# A nanobody against a MarR family regulator

The nanobody covered a surface of a bacterial MarR family EPS-associated transcriptional regulator where helices, strands and loops meet. CDR2 lay across the helices and strands, while CDR1 and CDR3 gathered around a loop. All structures and outcomes here were computed, and none was tested experimentally.

Target: MSASAEESSLRVLRLLEKNPQLTQRELAVELGVSLGKANYCVQALLTKGFIKLQNFRGSNNKLAYAYLLTPSGIAAKSNLALSFLQIKMAEYERLRAEIELLQRETGVVALHGGVVNQMDVT

Starting nanobody: QVQLQESGGGLVQPGGSLRLSCAASGSGFSELNLGWYRQAPGKQRELVAAIFELGITEYADSVKGRFTISRDNAKNTVYLQMNSLKPEDTAVYYCTAYRQRTNAEYWGQGTQVTVSS

Predicted complex (target, then binder):
């Protein structure tokens, strides 16, 4: 699974865990993707058995539904989070190294994480 | 602002079939959760069948295997195919829609289905 596909799956699982009653249109807005992409992501998760649709038959909104995470979906969310964490850590290390190079080139060093002058550390 | 109009009800013999149709006017049909309720004389209204996004369906136990709900988003229409009808299926059948994003409910006027010899 590509990094983009893993990120999309993780984001959908997080959104549904927080708000199981999100519609596909609302998911598309939250994800910043087309409705078709949101549909594809939800369908893939349903097919893999990571979520299920649950009808609220006991309420006055009997046509209401929720997407509930299954036990395998909770496990998949954890595995996806670990994979994506590793991607983000590599990105962080690359950026940190780039900042260090720029600091050496300019003579600028960080004080308390803010803007510093080029002359001295205080 | 969804209006629902049922059709296809009538008198049928036990074991027969009917197809109910419900035409929706207004916008956003593909976003609607759709269903059929029925109410027999002296009884409470009950959900018979529902169809949600992605075509996922639910049925009352009393109609499973005999009734099929479907939708045609191009025609803004939901259908209830009723096979192997029994006298117990006699009721007024209501088309209903629910827009989950706005918590809006819509109801048709109902169509009579009578199953008797």
């Amino acid at each position: 699974m590509s990094a983009s596909a893993e990120e999309s799956s993780l984001r959908v699982l997080r959104l549904l865990e927080k708000n199981p009653q999100l519609t596909q249109r609302e998911l598309a807005v939250e994800l910043g993707v087309s409705l078709g992409k949101a549909n594809y992501c939800v369908q893939a998760l349903l097919t893999k058995g990571f979520i299920k649709l649950q009808n609220f038959r006991g309420s006055n909104n009997k046509l209401a539904y929720a997407y509930l995470l299954t036990p395998s979906g909770i496990a998949a969310k954890s595995n996806l989070a670990l994979s994506f964490l590793q991607i983000k850590m590599a990105e962080y290390e690359r950026l940190r190294a780039e900042i260090e190079l720029l600091q050496r080139e300019t003579g600028v060093v960080a004080l308390h994480g803010g803007v510093v002058n080029q002359m001295d550390v205080t | 602002q969804v209006q629902l109009q049922e059709s296809g009800g009538g008198l049928v013999q036990p074991g027969g079939s009917l197809r109910l149709s419900c035409a929706a006017s207004g916008s956003g049909f593909s976003e609607l959760n759709l269903g059929w309720y029925r109410q027999a004389p002296g009884k409470q209204r009950e959900l018979v069948a529902a169809i949600f996004e992605l075509g996922i369906t639910e049925y009352a136990d009393s109609v499973k295997g005999r009734f099929t709900i479907s939708r045609d988003n191009a025609k803004n229409t939901v259908y209830l195919q009723m096979n192997s009808l029994k006298p117990e299926d006699t009721a007024v059948y209501y088309c209903t829609a629910y827009r989950q994003r706005t918590n809006a409910e819509y109801w048709g006027q109902g169509t009579q289905v009578t199953v008797s010899s």

Numbering is sequential along each chain, not by an antibody scheme. Mutations were always in the binder, and each variant was compared with the baseline, the best design so far.

## Around target L63

The first variant combined G35L and Y98W. G35 in CDR1 grazed target L63, and Y98 in CDR3 rested on target N61, L63 and A64. The model judged it far less likely to bind and found no reliable pose. Either larger side chain may have crowded the loop.

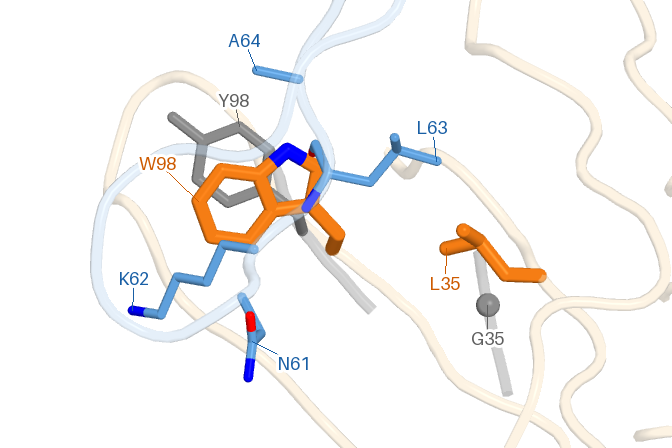
Y98W and G35L by target N61 to A64, with old side chains gray, new ones orange and target residues blue. Here and below, any dashes link polar atoms that lie close in one sampled model; the text follows the consensus of the predictions, so the two can differ.

G35S came next, with T96Y in CDR3, where the threonine lay against target L63. Predicted binding became less likely, again without a dependable pose. Space here may have been tight, particularly for a rigid ring.

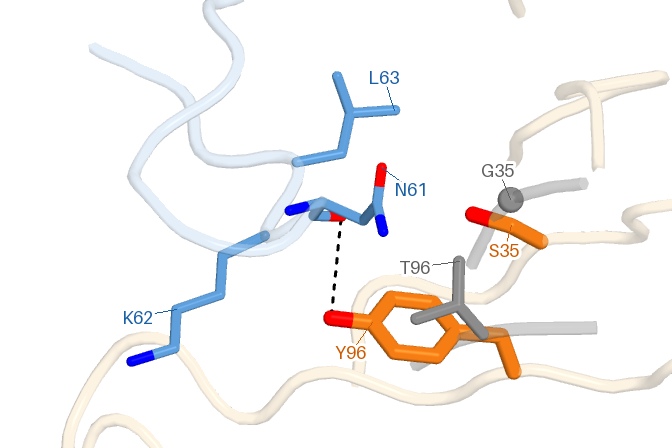
T96Y and G35S beside target N61, K62 and L63.

L34I altered a CDR1 residue that only brushed target L63. The modelled chance of binding was essentially unchanged, and the baseline stayed. Isoleucine made the same marginal contact, as might be expected of an isomer.

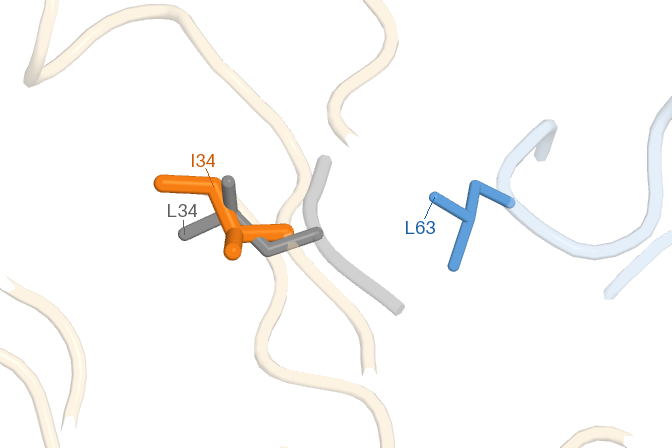
L34I near target L63.

T96R and R101I changed two CDR3 residues, touching target L63 and E26 respectively. This variant was more likely to bind, by the model, and became the baseline. R96 kept L63 and hydrogen-bonded to target N61, I101 still met E26, and binder framework residue L47 gained target K62. Arginine's reach plausibly helped, though either mutation could have been responsible.

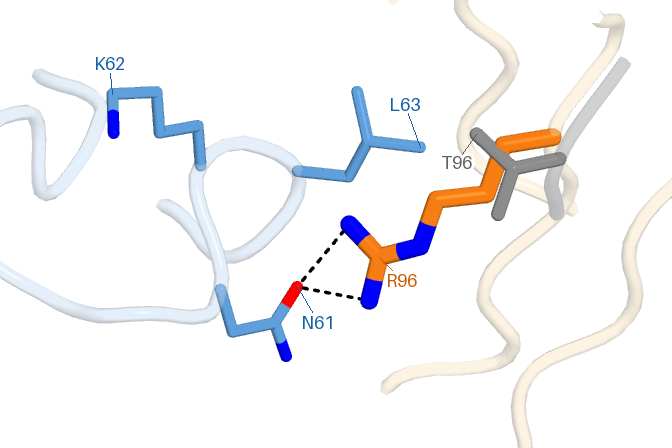
T96R with target N61, K62 and L63.

## CDR2 and the target backbone

In CDR2, F52W and L54F were tried together. F52 sat on target L53, L63 and Y65, and L54 on target Q24, N39, V42 and Q43. The model rated the pair less likely to bind. W52 added target N55 and a hydrogen bond to the L63 backbone, but F54 retained only Q24 and N39. Enlarging both neighbours at once may have shifted CDR2 off the helix.

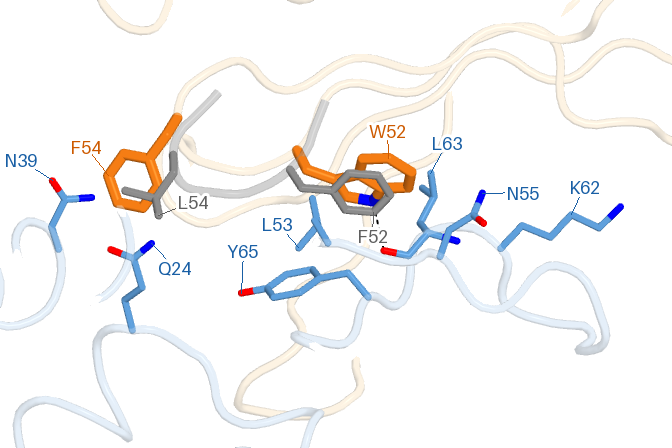
F52W and L54F among target Q24, N39, L53, N55, L63 and Y65.

L34Y was paired with Q100I. L34 hardly met the target, whereas Q100 in CDR3 hydrogen-bonded to the backbone of target Q21 and Y65 and touched T23. The predicted likelihood of binding fell sharply, and no convincing pose emerged. Isoleucine's side chain cannot make those bonds, and tyrosine may also have disturbed the nanobody's core.

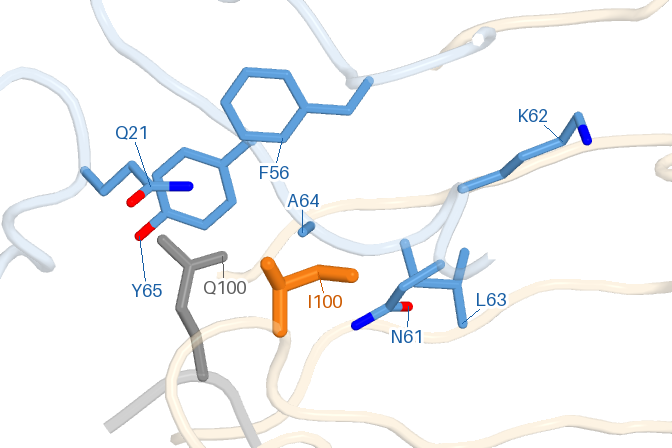
Q100I, overlaid on the baseline pose, near target Q21, A64 and Y65.

N33P accompanied the reversion R96T. N33 in CDR1 bonded to the target L63 backbone and touched Y65, while R96 held target N61 and L63. Binding was less likely in the model. P33 contacted L63 and Y65 without a hydrogen bond, and T96 only skimmed N61 and L63. Binder E31 gained target R25, but L54 lost target N39 and Q100 lost target T23. The two missing hydrogen bonds were a plausible cause.

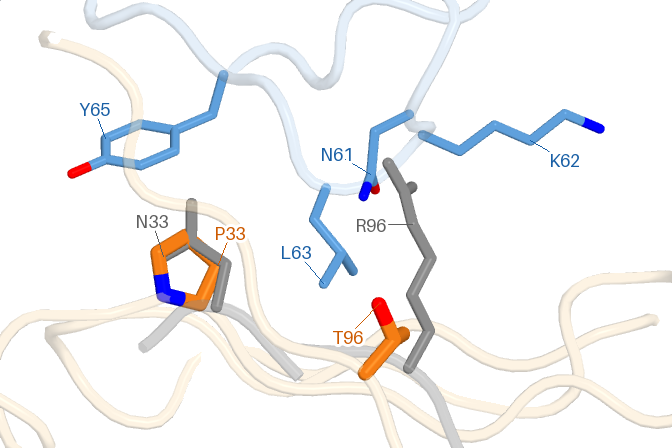
N33P and R96T against target N61, L63 and Y65.

N33S then changed that same contact with target L63 and Y65 on its own. The model found it more likely to bind, and it was carried forward. Serine kept the backbone bond and nestled against L63, although it left Y65 and binder L54 lost target N39. A shorter polar side chain probably fitted the loop more closely.

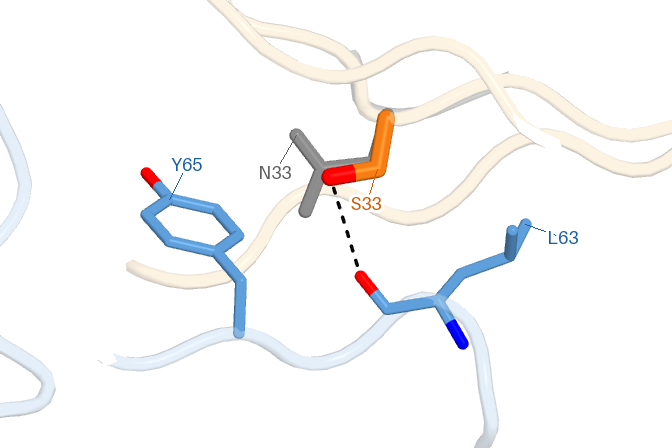
N33S beside target L63 and Y65.

S33R replaced that serine on target L63, and A97L a CDR3 alanine at the fringe of the same residue. This variant was predicted to be much less likely to bind and had no trustworthy pose. Both mutations added bulk where there was probably little room.

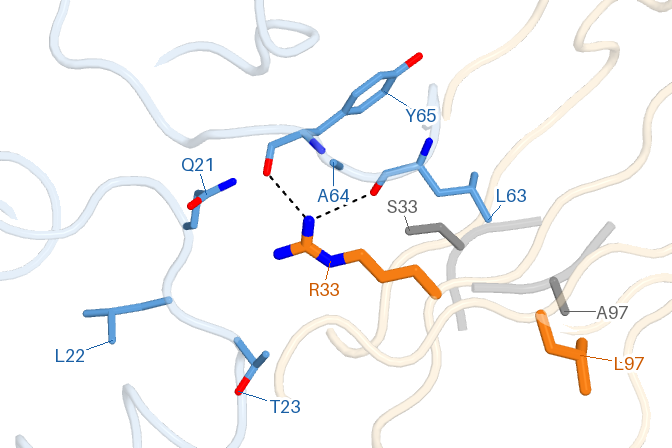
S33R and A97L near target Q21, T23, L63 and Y65.

## The helices and adjoining strands

L54F returned, now with E58D. L54 touched target Q24, V42 and Q43, and E58 formed a salt bridge with target R57. The modelled odds of binding rose, making this the baseline. F54 extended to target N39, L46 and Y67, while D58 kept the bridge and hydrogen-bonded to target N55. Binder I101 gained target R25, though E53 lost its Q24 backbone bond and its packing against Y65. The ring seemed to suit this broad patch, so its earlier showing may have reflected W52, although L54F was never tested alone.

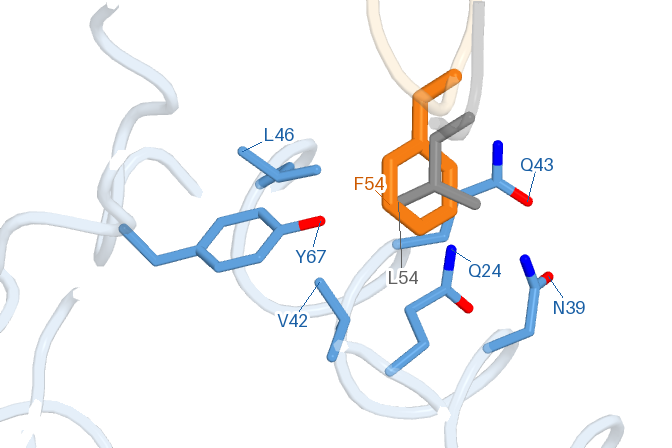
L54F over target Q24, N39, V42, Q43, L46 and Y67.

F54W enlarged the ring on that patch, alongside A97Y at the edge of target L63. By the model, binding became far less likely. W54 held only target Q24 and L46, and Y97 made no lasting contact, although binder E53 regained packing on target Y65. The indole may have been too large to seat, or tyrosine may have distorted CDR3.

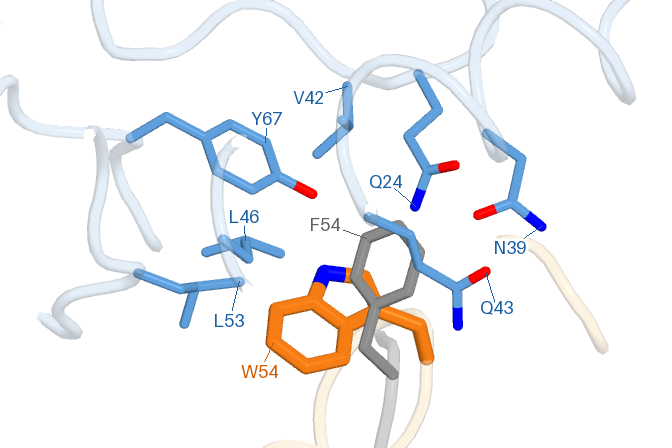
F54W with target Q24, N39, V42, Q43, L46 and Y67.

E53D and G55D were both in CDR2. E53 hydrogen-bonded to target Q24, Y65 and Y67, whereas G55 had no persistent partner. The variant was computed to be more likely to bind, and both mutations were kept. D53 bonded only to Q24 and Y67, and D55 stayed clear of the target. The contacts did not explain the gain.

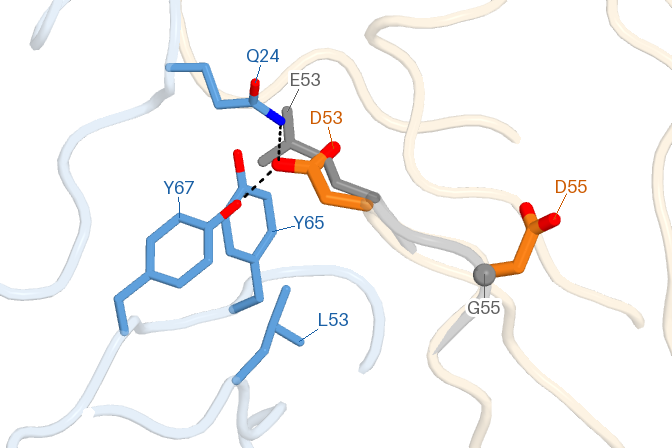
E53D and G55D near target Q24, L53, Y65 and Y67.

## The polar contacts across the site

S33Y and Q100G replaced the residues that bonded to the target backbone, S33 at L63 and Q100 at Q21 and Y65. The model put binding at much lower odds and could not place the nanobody with confidence. Glycine removed the bonding amide, and tyrosine was probably too large for serine's place.

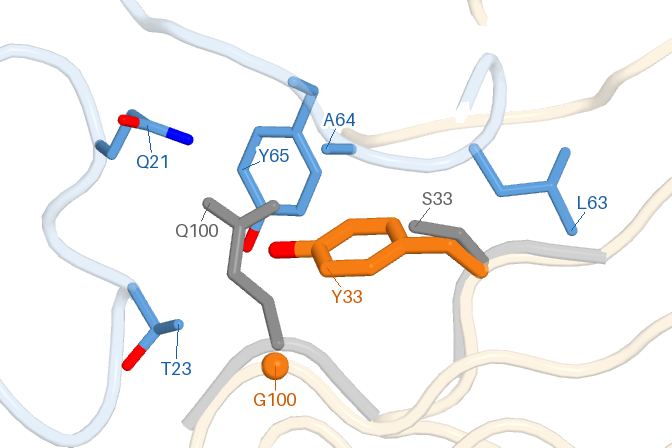
Q100G and S33Y, overlaid on the baseline pose, by target Q21, T23, L63 and Y65.

R96Q and Q100M changed the CDR3 residues bonded, respectively, to target N61 and to the Q21 and Y65 backbone. Predicted binding was far less likely. Q96 touched only target L63, and M100 lay against target Q21, T23, A64 and Y65 without hydrogen bonds. Binder D53 gained a bond to target Y65, but this and the packing apparently could not replace the lost polar contacts.

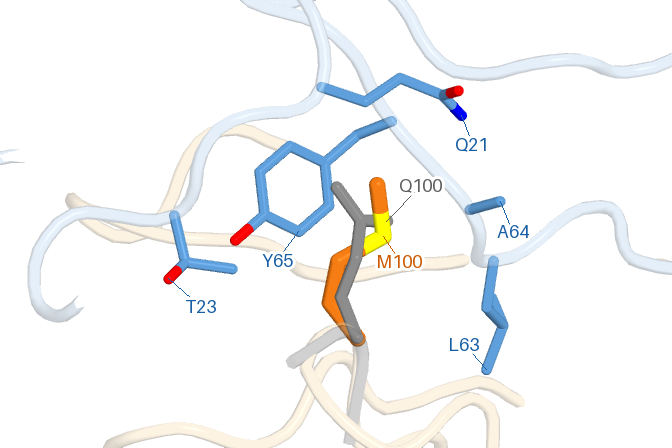
Q100M among target Q21, T23, L63, A64 and Y65.

The reversion D53E came with I101V. D53 bonded to target Q24 and Y67, and I101 leaned on target R25 and E26. The model considered this variant less likely to bind. E53 added a bond to target Y65 and more packing, while V101 lost R25. That loss may have mattered, or aspartate may have fitted better despite fewer contacts.

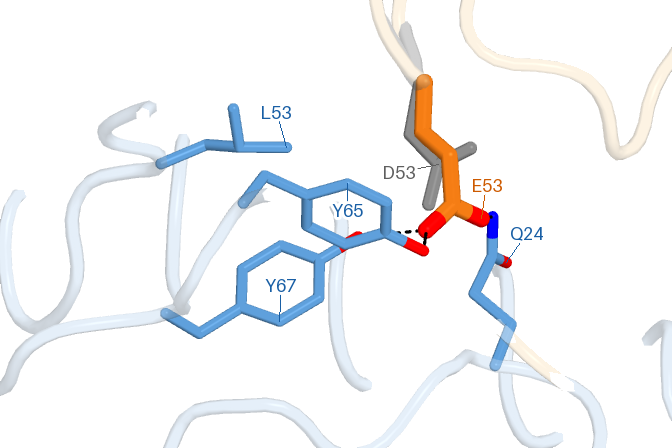
D53E beside target Q24, L53, Y65 and Y67.

D53G and Y98K altered the aspartate bonded to target Q24 and Y67 and the ring on target N61, L63 and A64. The predicted chance of binding dropped steeply, with no credible pose. Glycine gave up the side-chain bonds, and lysine may have traded a flat packing surface for an unwelcome charge near target K62.

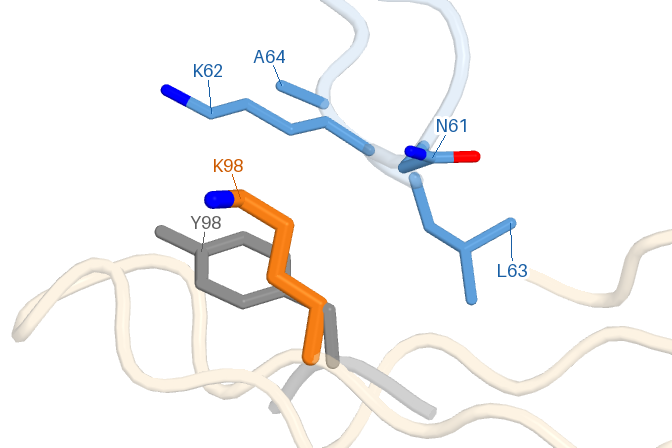
Y98K against target N61, K62, L63 and A64.

## The interface as a whole

The best design carried N33S, E53D, L54F, G55D, E58D, T96R and R101I. By the model, it was far more likely to bind than the start, with a confidently predicted interface.

Final nanobody: QVQLQESGGGLVQPGGSLRLSCAASGSGFSELSLGWYRQAPGKQRELVAAIFDFDITDYADSVKGRFTISRDNAKNTVYLQMNSLKPEDTAVYYCRAYRQITNAEYWGQGTQVTVSS

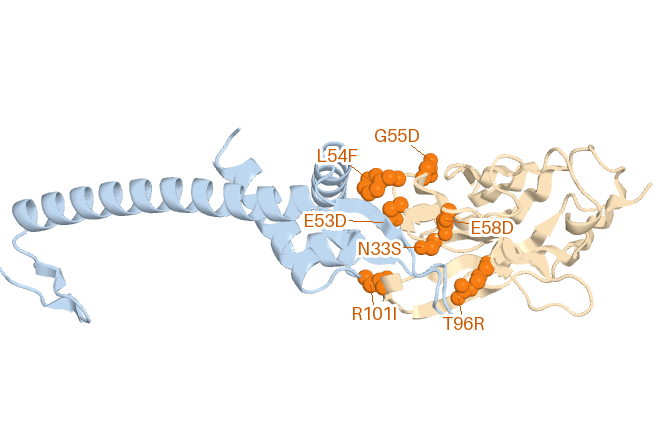
The final complex, with the target pale blue, the binder pale orange and side chains differing from the start as orange spheres.

The predictions favored enclosing target L63 with a small hydrogen-bonding serine at binder position 33, phenylalanine at 52, tyrosine at 98 and an arginine at 96 long enough to reach target N61. Glutamine at 100 supplied backbone bonds to target Q21 and Y65. On the helices, the preferred designs placed phenylalanine at 54 over target V42 and L46, and isoleucine at 101 against target R25 and E26. Short acids suited 53, facing target Q24 and Y67, and 58, facing target N55 and R57.

The predictions argued against bulk at binder positions 33, 35 and 97, tryptophan at 52, 54 or 98, and loss of the amide at 100. Only N33S improved the prediction in isolation, so most of these preferences remained inferences from paired mutations.